Designing an antibody against a loop of a beta flower protein

A methionine sits in the middle of this binding site, in a loop it shares with lysines, a proline and a leucine. The target is a 4-fold beta flower protein from Gammaproteobacteria, and the binder is an antibody Fv. All structures and outcomes here are a model's predictions, not measurements, and real binding may differ.

The target sequence: MAETTLFDGSGAPVAYISDDAESNIYLWSGVAVAYIVDSHIYGFNGKHLGWFDQGIAWDEKGHPVGFVRSVCPKMAKLEPLKKLKKLLKLKSLRKLAPLRPLNKRAVSGWSLEEFLKQGAK

The starting design: VH: EVQLQQSGAEVVRSGASVKLSCTASGFSISEAVIHWVKQRPEKGLEWIGWINSAGFTSYVPKFQGKATMTADTSSNTAYLQLSSLTSEDTAVYYCNAVEWDGNIMSSYWGQGTLVTVSA VL: DIVMTQSQKFMSTSVGDRVSITCKASQNVNKEFAWYQQKPGQSPKLMIYSASSRYTGVPDRFTGSGSGTDFTLTISNMQSEDLADYFCQQYGSDIVTFGAGTKLELK

In silico complex, binder last:
Amino acid sequence: MAETTLFDGSGAPVAYISDDAESNIYLWSGVAVAYIVDSHIYGFNGKHLGWFDQGIAWDEKGHPVGFVRSVCPKMAKLEPLKKLKKLLKLKSLRKLAPLRPLNKRAVSGWSLEEFLKQGAK
Amino acid sequence: EVQLQQSGAEVVRSGASVKLSCTASGFSISEAVIHWVKQRPEKGLEWIGWINSAGFTSYVPKFQGKATMTADTSSNTAYLQLSSLTSEDTAVYYCNAVEWDGNIMSSYWGQGTLVTVSA
Amino acid sequence: DIVMTQSQKFMSTSVGDRVSITCKASQNVNKEFAWYQQKPGQSPKLMIYSASSRYTGVPDRFTGSGSGTDFTLTISNMQSEDLADYFCQQYGSDIVTFGAGTKLELK
């Protein structure tokens, strides 16, 4: 199965969604920092980060923060070679997700890397 | 069977507008970036711009205001509208769908649509 | 805009020859670069993408090389069906640009 790359708003490849059963999100370094369950993005620390649907990662204010290649706002750049995946840390219990806001057009104030690292243990 | 089918040749008056279509079969345009390319007789390839399924676009500056790209994922069709036509707009117009699986590219070309602008 | 320069507008060649077509970008495009072939009355056909990756169905005699600003398409053992126009393209920015083309002709 192909793994899905997440690009930031400048078209840079920042992370990828693994093809594993837990849909872990890895930084290009091989470190998993988040995962997807039922369109919700959670950090390994249990924090709710946002939503993933229509190829877009949405932050908690409803702003787009990350993009698959086909919906990227800039021309997506070539992906580097993936480093070996590092061992997964234990996932903390998920905190309660807030009500989902309306999707907004303006790109998030978060960089995609900073957004994902909010969930790091 | 993957195919991009473009609309038929157009003969239009100077000053008018025309809307060209590009319909995909065998794949979804939601997975692709759609590029439009102009080619006048005995000329090279001239890039107009690209559009993706989220509605993001990029245009070469000379085509801003001349060309408008749209896409309708429900009909699997991309459109190019050309306005305020002049003889300089007489050309063949191609659509090109590009999609990626990792770093592996798939690139599909339509057959081209001839637009002829009459005085 | 990134200007793509193909300094050779025409190249004379013979069947069996090794032919090299060059293209220079005005700015670094890394490997976001492609070669196209076009014959009269036909749509362009992608030959090489990502500077050196051969597109599906393209014969092994076509080789792309280069990175950054200087790129080369090499055709080993040239065949009569390889007589065509060849265009370079960069897609390293939001605005895609093509070179003006190089036409291969028989001597």
């Amino acid at each position: 199965m192909a793994e899905t790359t997440l690009f930031d708003g400048s078209g840079a490849p920042v992370a990828y969604i693994s093809d594993d059963a837990e849909s872990n999100i890895y930084l290009w370094s091989g470190v998993a920092v988040a995962y997807i369950v039922d369109s919700h993005i959670y950090g390994f620390n249990g924090k709710h980060l946002g939503w993933f649907d229509q190829g877009i990662a949405w932050d908690e204010k409803g702003h787009p923060v990350g993009f698959v290649r086909s919906v990227c706002p800039k021309m997506a750049k070539l992906e580097p070679l993936k480093k070996l995946k590092k061992l997964l840390k234990l996932k903390s219990l998920r905190k309660l997700a807030p009500l989902r806001p309306l999707n907004k057009r303006a790109v998030s104030g978060w960089s995609l890397e900073e957004f994902l690292k909010q969930g790091a243990k | 069977e993957v195919q991009l089918q473009q609309s038929g040749a157009e003969v239009v008056r100077s000053g008018a507008s025309v809307k060209l279509s590009c319909t995909a079969s065998g794949f979804s345009i939601s997975e692709a970036v759609i590029h439009w390319v102009k080619q006048r007789p005995e000329k090279g390839l001239e890039w107009i711009g690209w559009i993706n399924s989220a509605g993001f676009t990029s245009y070469v500056p000379k085509f801003q205001g001349k060309a408008t790209m749209t896409a309708d994922t429900s009909s699997n069709t991309a459109y190019l509208q050309l306005s305020s036509l002049t003889s300089e707009d007489t050309a063949v117009y191609y659509c090109n769908a590009v999609e990626w699986d990792g770093n592996i590219m798939s690139s599909y070309w339509g057959q081209g649509t001839l637009v002829t602008v009459s005085a | 805009d990134i200007v793509m320069t193909q300094s050779q507008k025409f190249m004379s060649t013979s069947v069996g020859d090794r032919v090299s077509i060059t293209c220079k970008a005005s700015q670094n495009v890394n490997k976001e670069f492609a070669w196209y072939q076009q014959k009269p009355g036909q749509s362009p056909k992608l030959m090489i993408y990502s500077a050196s990756s051969r597109y599906t169905g393209v014969p092994d005699r076509f080789t792309g090389s280069g990175s950054g600003t200087d790129f080369t398409l090499t055709i080993s053992n040239m065949q009569s069906e390889d007589l065509a126009d060849y265009f370079c393209q960069q897609y390293g920015s939001d605005i895609v640009t093509f070179g003006a083309g190089t036409k291969l002709e028989l001597k």

Numbering runs sequentially along each chain. Binder residues are marked VH or VL, and all others belong to the target.

What happens with VH N52→E/VH W100→I/VL E32→S? VH N52 lies against S70 and V71 and hydrogen-bonds to the C72 backbone. VH W100 rests on R69 and L78, while VL E32 touches K77 and L78 and bonds to the L78 backbone. This round scores far below the start, and the model cannot place the antibody reliably. Disturbing several anchors at once is probably too much.

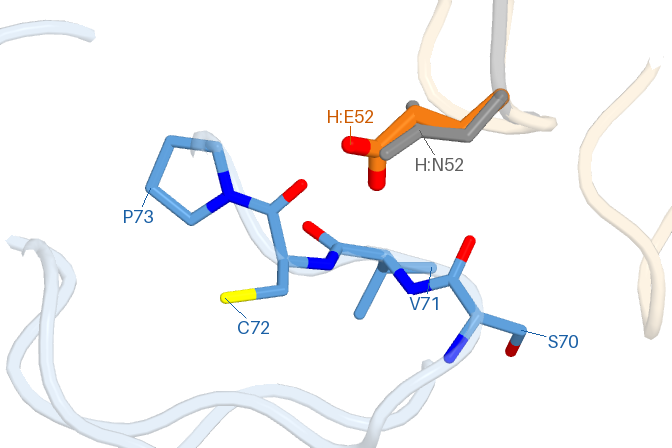
VH N52→E laid onto the earlier pose near S70, V71, C72 and P73, with the old side chain gray, the new one orange and the target blue. Here and below, any dashes link polar atoms that lie close in one sampled model; some don't hold up in repeat predictions, and the text doesn't count them.

How does VH N103→R/VL S93→P/VL D94→S fare? VH N103 hydrogen-bonds to the E79 backbone, and VL S93 grazes M75. VL D94 forms a salt bridge with K74 and bonds to the M75 backbone. The combination is predicted to be strongly deleterious, leaving no dependable pose. Serine cannot supply the charge that pairs with K74, though either other replacement could also be responsible.

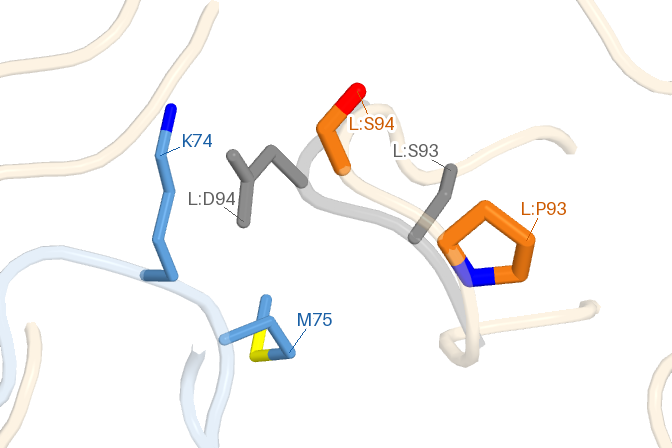
VL D94→S/VL S93→P laid onto the earlier pose beside K74 and M75.

What about VH S30→T/VH E31→R in CDR-H1? VH S30 makes a backbone hydrogen bond to S70, which VH E31 only brushes. The pair scores above the start and becomes the running best. The contacts stay the same, so they do not explain the gain.

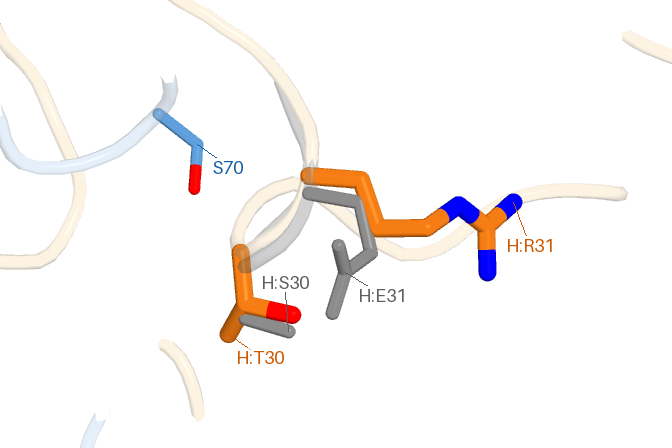
VH S30→T/VH E31→R next to S70.

What does VH F56→I/VH N103→L do? VH F56 lies against F67 and P73, and VH N103 now touches L78 and E79 as well as bonding to the E79 backbone. The result falls far below the running best, with its placement uncertain. Isoleucine offers no ring for P73, and leucine's side chain cannot hydrogen-bond. Either loss could matter.

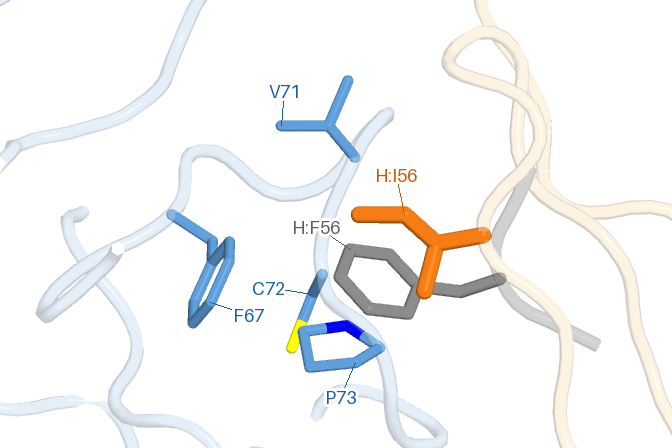
VH F56→I near F67, V71, C72 and P73.

Where does VH N52→T/VH F56→Y/VL V96→F lead? The VH residues cover S70 through P73 and F67, while VL V96 just reaches M75. The model rates this as strongly deleterious and finds no convincing pose. Threonine may be too short to reach the C72 backbone, or the larger side chains may crowd the loop.

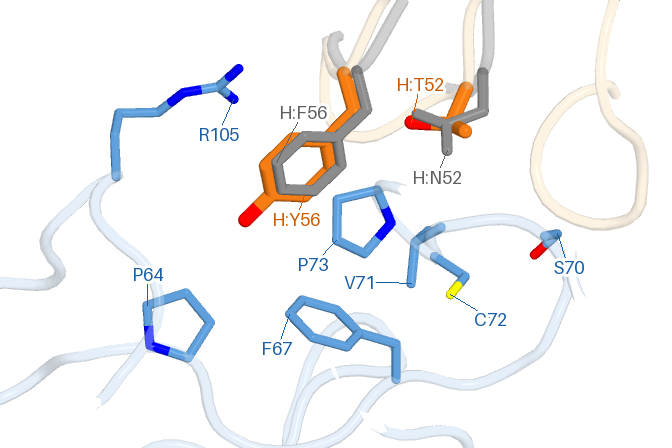
VH F56→Y/VH N52→T with P64, F67, S70, V71, C72, P73 and R105.

What is the effect of VH S53→D/VH N103→D? VH S53 skims S70 and V71, and VH N103 holds the E79 backbone. This design scores far below the running best and has no trustworthy pose. Aspartate keeps asparagine's shape but lacks its hydrogen-bond donor, and its charge may repel E79. The second aspartate could contribute too.

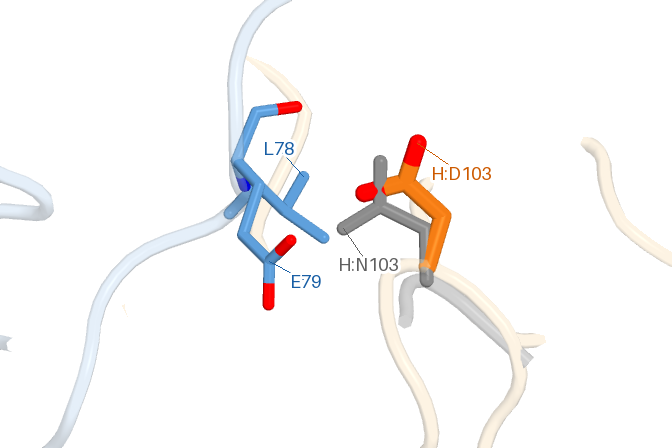
VH N103→D laid onto the earlier pose beside L78 and E79.

How about VH A54→T/VL E32→L? VH A54 sits against V71, and VL E32 touches L78 and bonds to its backbone. The prediction is strongly deleterious, with the antibody's position unresolved. Leucine gives up that bond, and branched threonine may fit poorly beside V71.

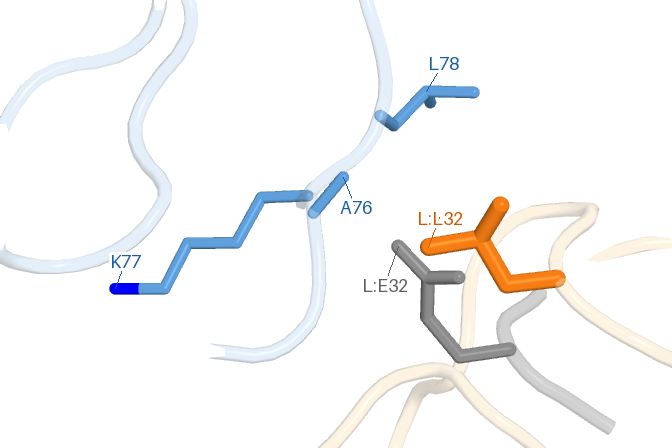
VL E32→L near A76, K77 and L78.

What comes of VH F56→W/VL Y91→F? VH F56 contacts F67 and P73, whereas VL Y91 barely reaches M75. The round is predicted to be beneficial, and both replacements are carried forward. Tryptophan keeps P73 and trades F67 for V107, while VL F91 remains marginal. A broader ring plausibly suits this nonpolar patch, although the two replacements cannot be separated.

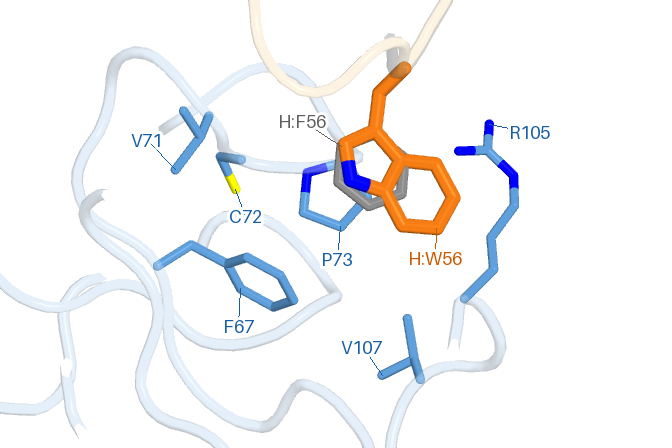
VH F56→W among F67, V71, C72, P73, R105 and V107.

How does VL E32→L/VL V96→I compare? VL E32 is bonded to the L78 backbone, and VL V96 lies at the edge of M75. The pair scores below the running best. Leucine still touches L78 and isoleucine now packs against M75, but the L78 hydrogen bond is gone. VL D94 also loses its bond to M75, and VH N103 its packing with E79. The added nonpolar contact apparently does not repay these losses.

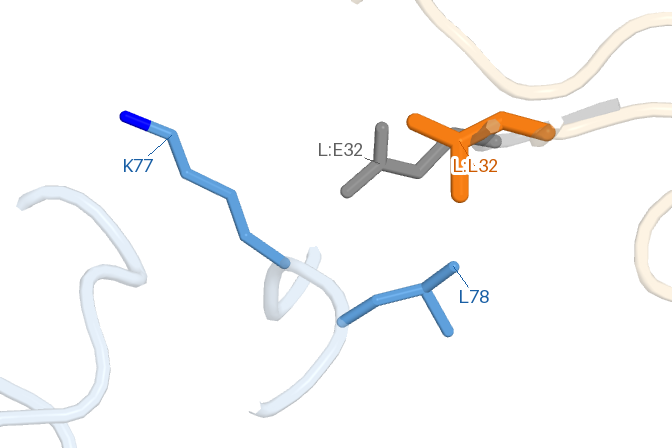
VL E32→L beside K77 and L78.

What follows from VH V33→Q/VH E99→I/VL G92→Y? Neither VH residue has a steady target contact, and VL G92 makes a backbone hydrogen bond to K77. This combination scores above the running best and takes its place. VH Q33 reaches M75, and VL Y92 keeps the backbone bond while packing against K77. VH I99 stays out of contact. Adding packing while preserving existing bonds is a likely reason, since both methionine and the stem of lysine offer nonpolar surface.

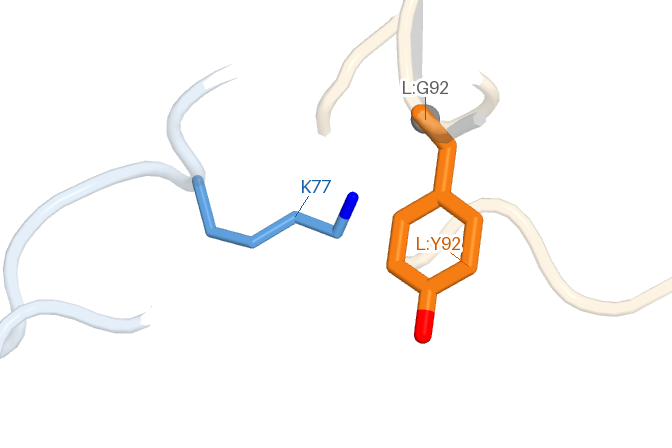
VL G92→Y alongside K77.

What happens with VH D101→A/VL S50→F? VH D101 has no lasting contact with the target, while VL S50 touches L78. The change is predicted to be deleterious. Phenylalanine also touches L78, as VH N103 now does, but VH W100 and VL E32 stop packing there and VH Q33 leaves M75. The ring may displace its neighbors.

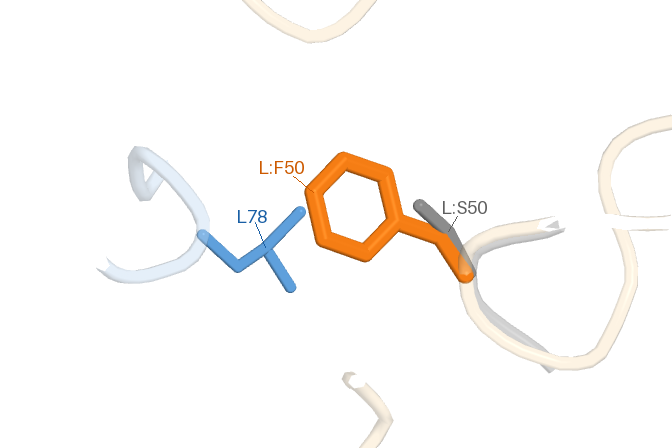
VL S50→F next to L78.

And VH N52→A/VH G102→T/VL V96→N? VH N52 anchors the stretch from S70 to C72, VH G102 brushes R69 and E79, and VL V96 grazes M75. The design lands far below the running best. Alanine retains only V71, and the other two positions stay peripheral. VH S53 gains hydrogen bonds to S70, but VH Q33 loses M75 and VH W56 loses V107. Without the C72 bond, CDR-H2 may settle differently.

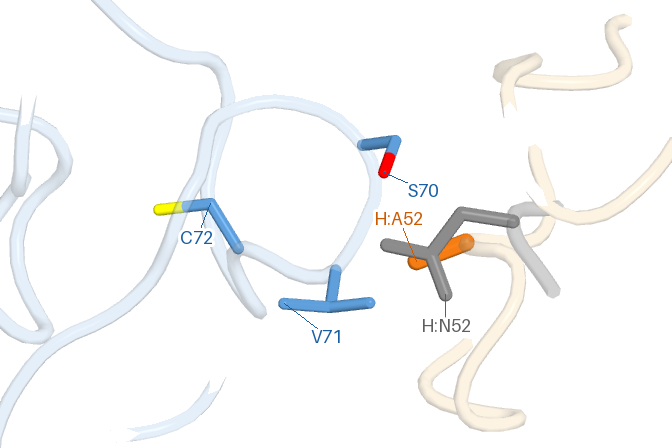
VH N52→A near S70, V71 and C72.

What does VL S50→R/VL F91→E bring? The serine rests against L78, and the phenylalanine lightly touches M75. This round scores below the running best. Arginine keeps L78 and forms a salt bridge with E79, but comes close to the like charge of R69. VL E91 stays marginal. VH W100 loses L78 and VH N103 loses its hold on E79, so the salt bridge seems to come at the expense of CDR-H3.

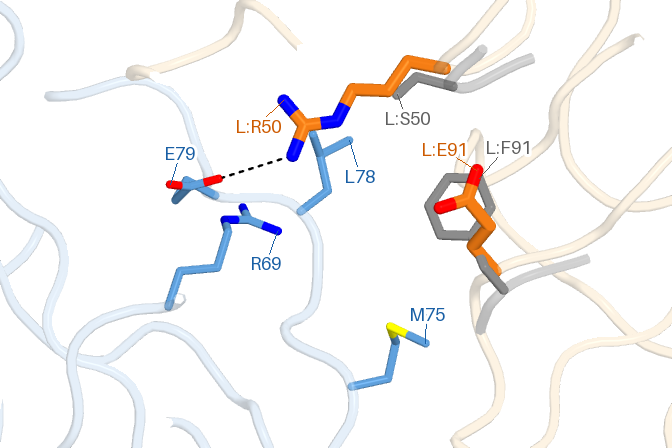
VL S50→R/VL F91→E with R69, M75, L78 and E79.

How does VH N52→I/VH W100→Q/VL F91→L perform? These positions supply the C72 bond, the packing on R69 and L78, and a faint contact with M75, respectively. The set is predicted to be strongly deleterious, and no reliable pose emerges. Isoleucine's side chain cannot bond to C72, and glutamine lacks tryptophan's flat face, so two anchors probably weaken together.

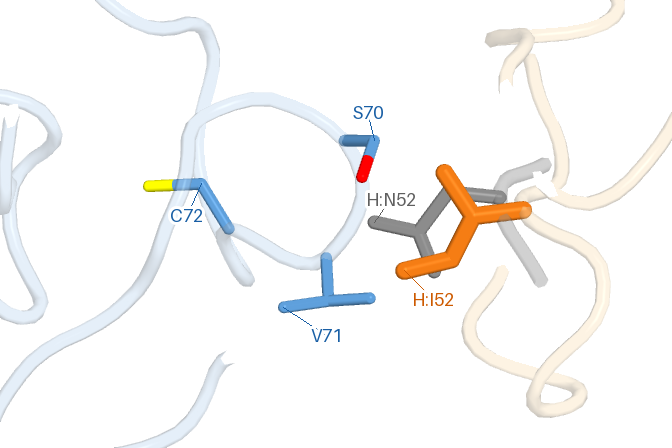
VH N52→I laid onto the earlier pose by S70, V71 and C72.

What about VH R31→A/VH G55→N/VH W100→F? VH R31 brushes S70, VH G55 makes a backbone hydrogen bond to R105, and VH W100 spans R69 and L78. The prediction is about neutral, and the running best stays. The S70 and R105 contacts persist. Phenylalanine keeps R69 but not L78, which VH N103 picks up. A smaller ring appears adequate in this combination.

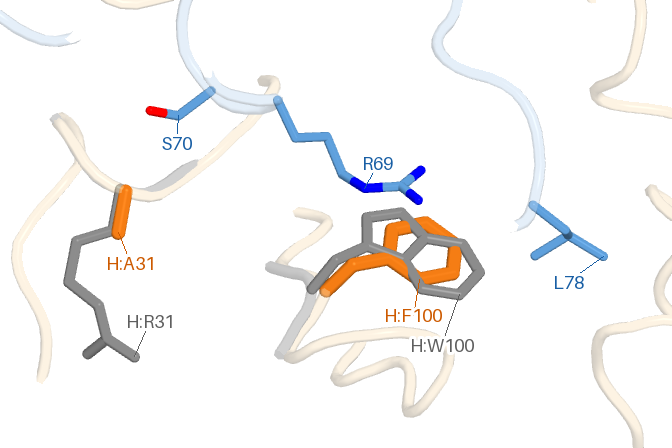
VH W100→F/VH R31→A near R69, S70 and L78.

Where does VL S50→D/VL F91→Y rank? The serine contacts L78, and the phenylalanine sits at the fringe of M75. The pair scores below the running best. Both positions keep those contacts, but VH W100 loses L78 and VH N103 no longer packs against E79. Every replacement of VL S50 coincides with VH W100 leaving L78, which suggests limited room, though the restored tyrosine may also play a part.

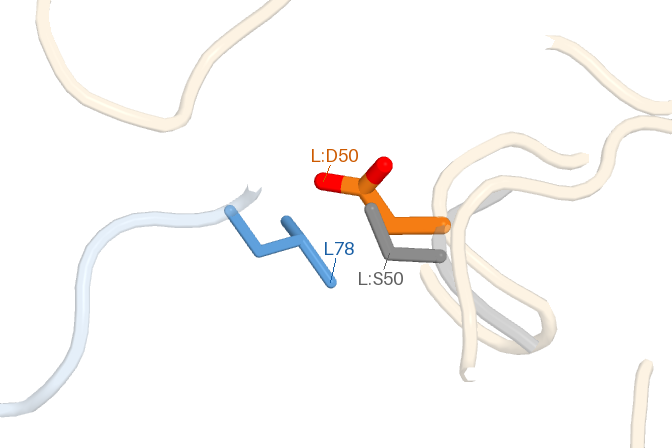
VL S50→D beside L78.

The best design overall carries VH S30→T/VH E31→R/VH V33→Q/VH F56→W/VH E99→I/VL Y91→F/VL G92→Y. It scores far above the start, and the model is confident in its interface.

Its sequence: VH: EVQLQQSGAEVVRSGASVKLSCTASGFSITRAQIHWVKQRPEKGLEWIGWINSAGWTSYVPKFQGKATMTADTSSNTAYLQLSSLTSEDTAVYYCNAVIWDGNIMSSYWGQGTLVTVSA VL: DIVMTQSQKFMSTSVGDRVSITCKASQNVNKEFAWYQQKPGQSPKLMIYSASSRYTGVPDRFTGSGSGTDFTLTISNMQSEDLADYFCQQFYSDIVTFGAGTKLELK

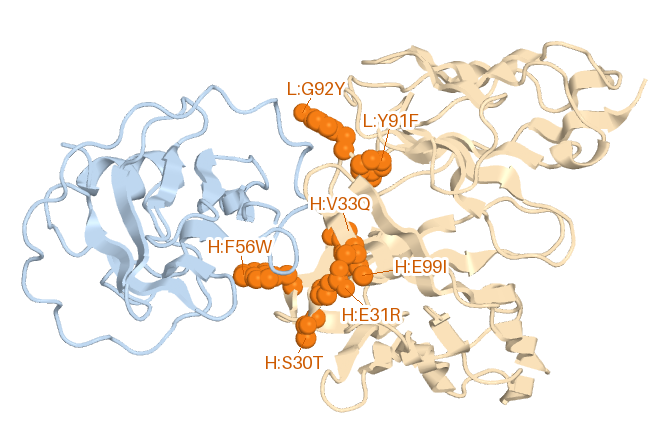
The final complex, with the target pale blue, the binder pale orange and the side chains that differ from the start as orange spheres.

The predictions favor a binder that grips this loop's backbone with polar side chains: VH N52 at C72, VH N103 at E79, VL E32 at L78, and VL D94 at M75, where it also pairs with K74. Every round that replaces one of these scores lower, though always with other replacements present.

Around those anchors, the model favors aromatic packing. VH W50 covers P73 through M75, VH W56 meets P73, R105 and V107, and VL Y92 lies along K77. VH W100 spans R69 and L78, with phenylalanine a possible substitute. VH Q33 adds contact with M75, while small VH A54 and VL S50 fit against V71 and L78. The changes to avoid, by these predictions, are trading a backbone hydrogen bond for nonpolar bulk, removing the ring at VH 56 or VH 100, and putting a larger or charged side chain at VL 50.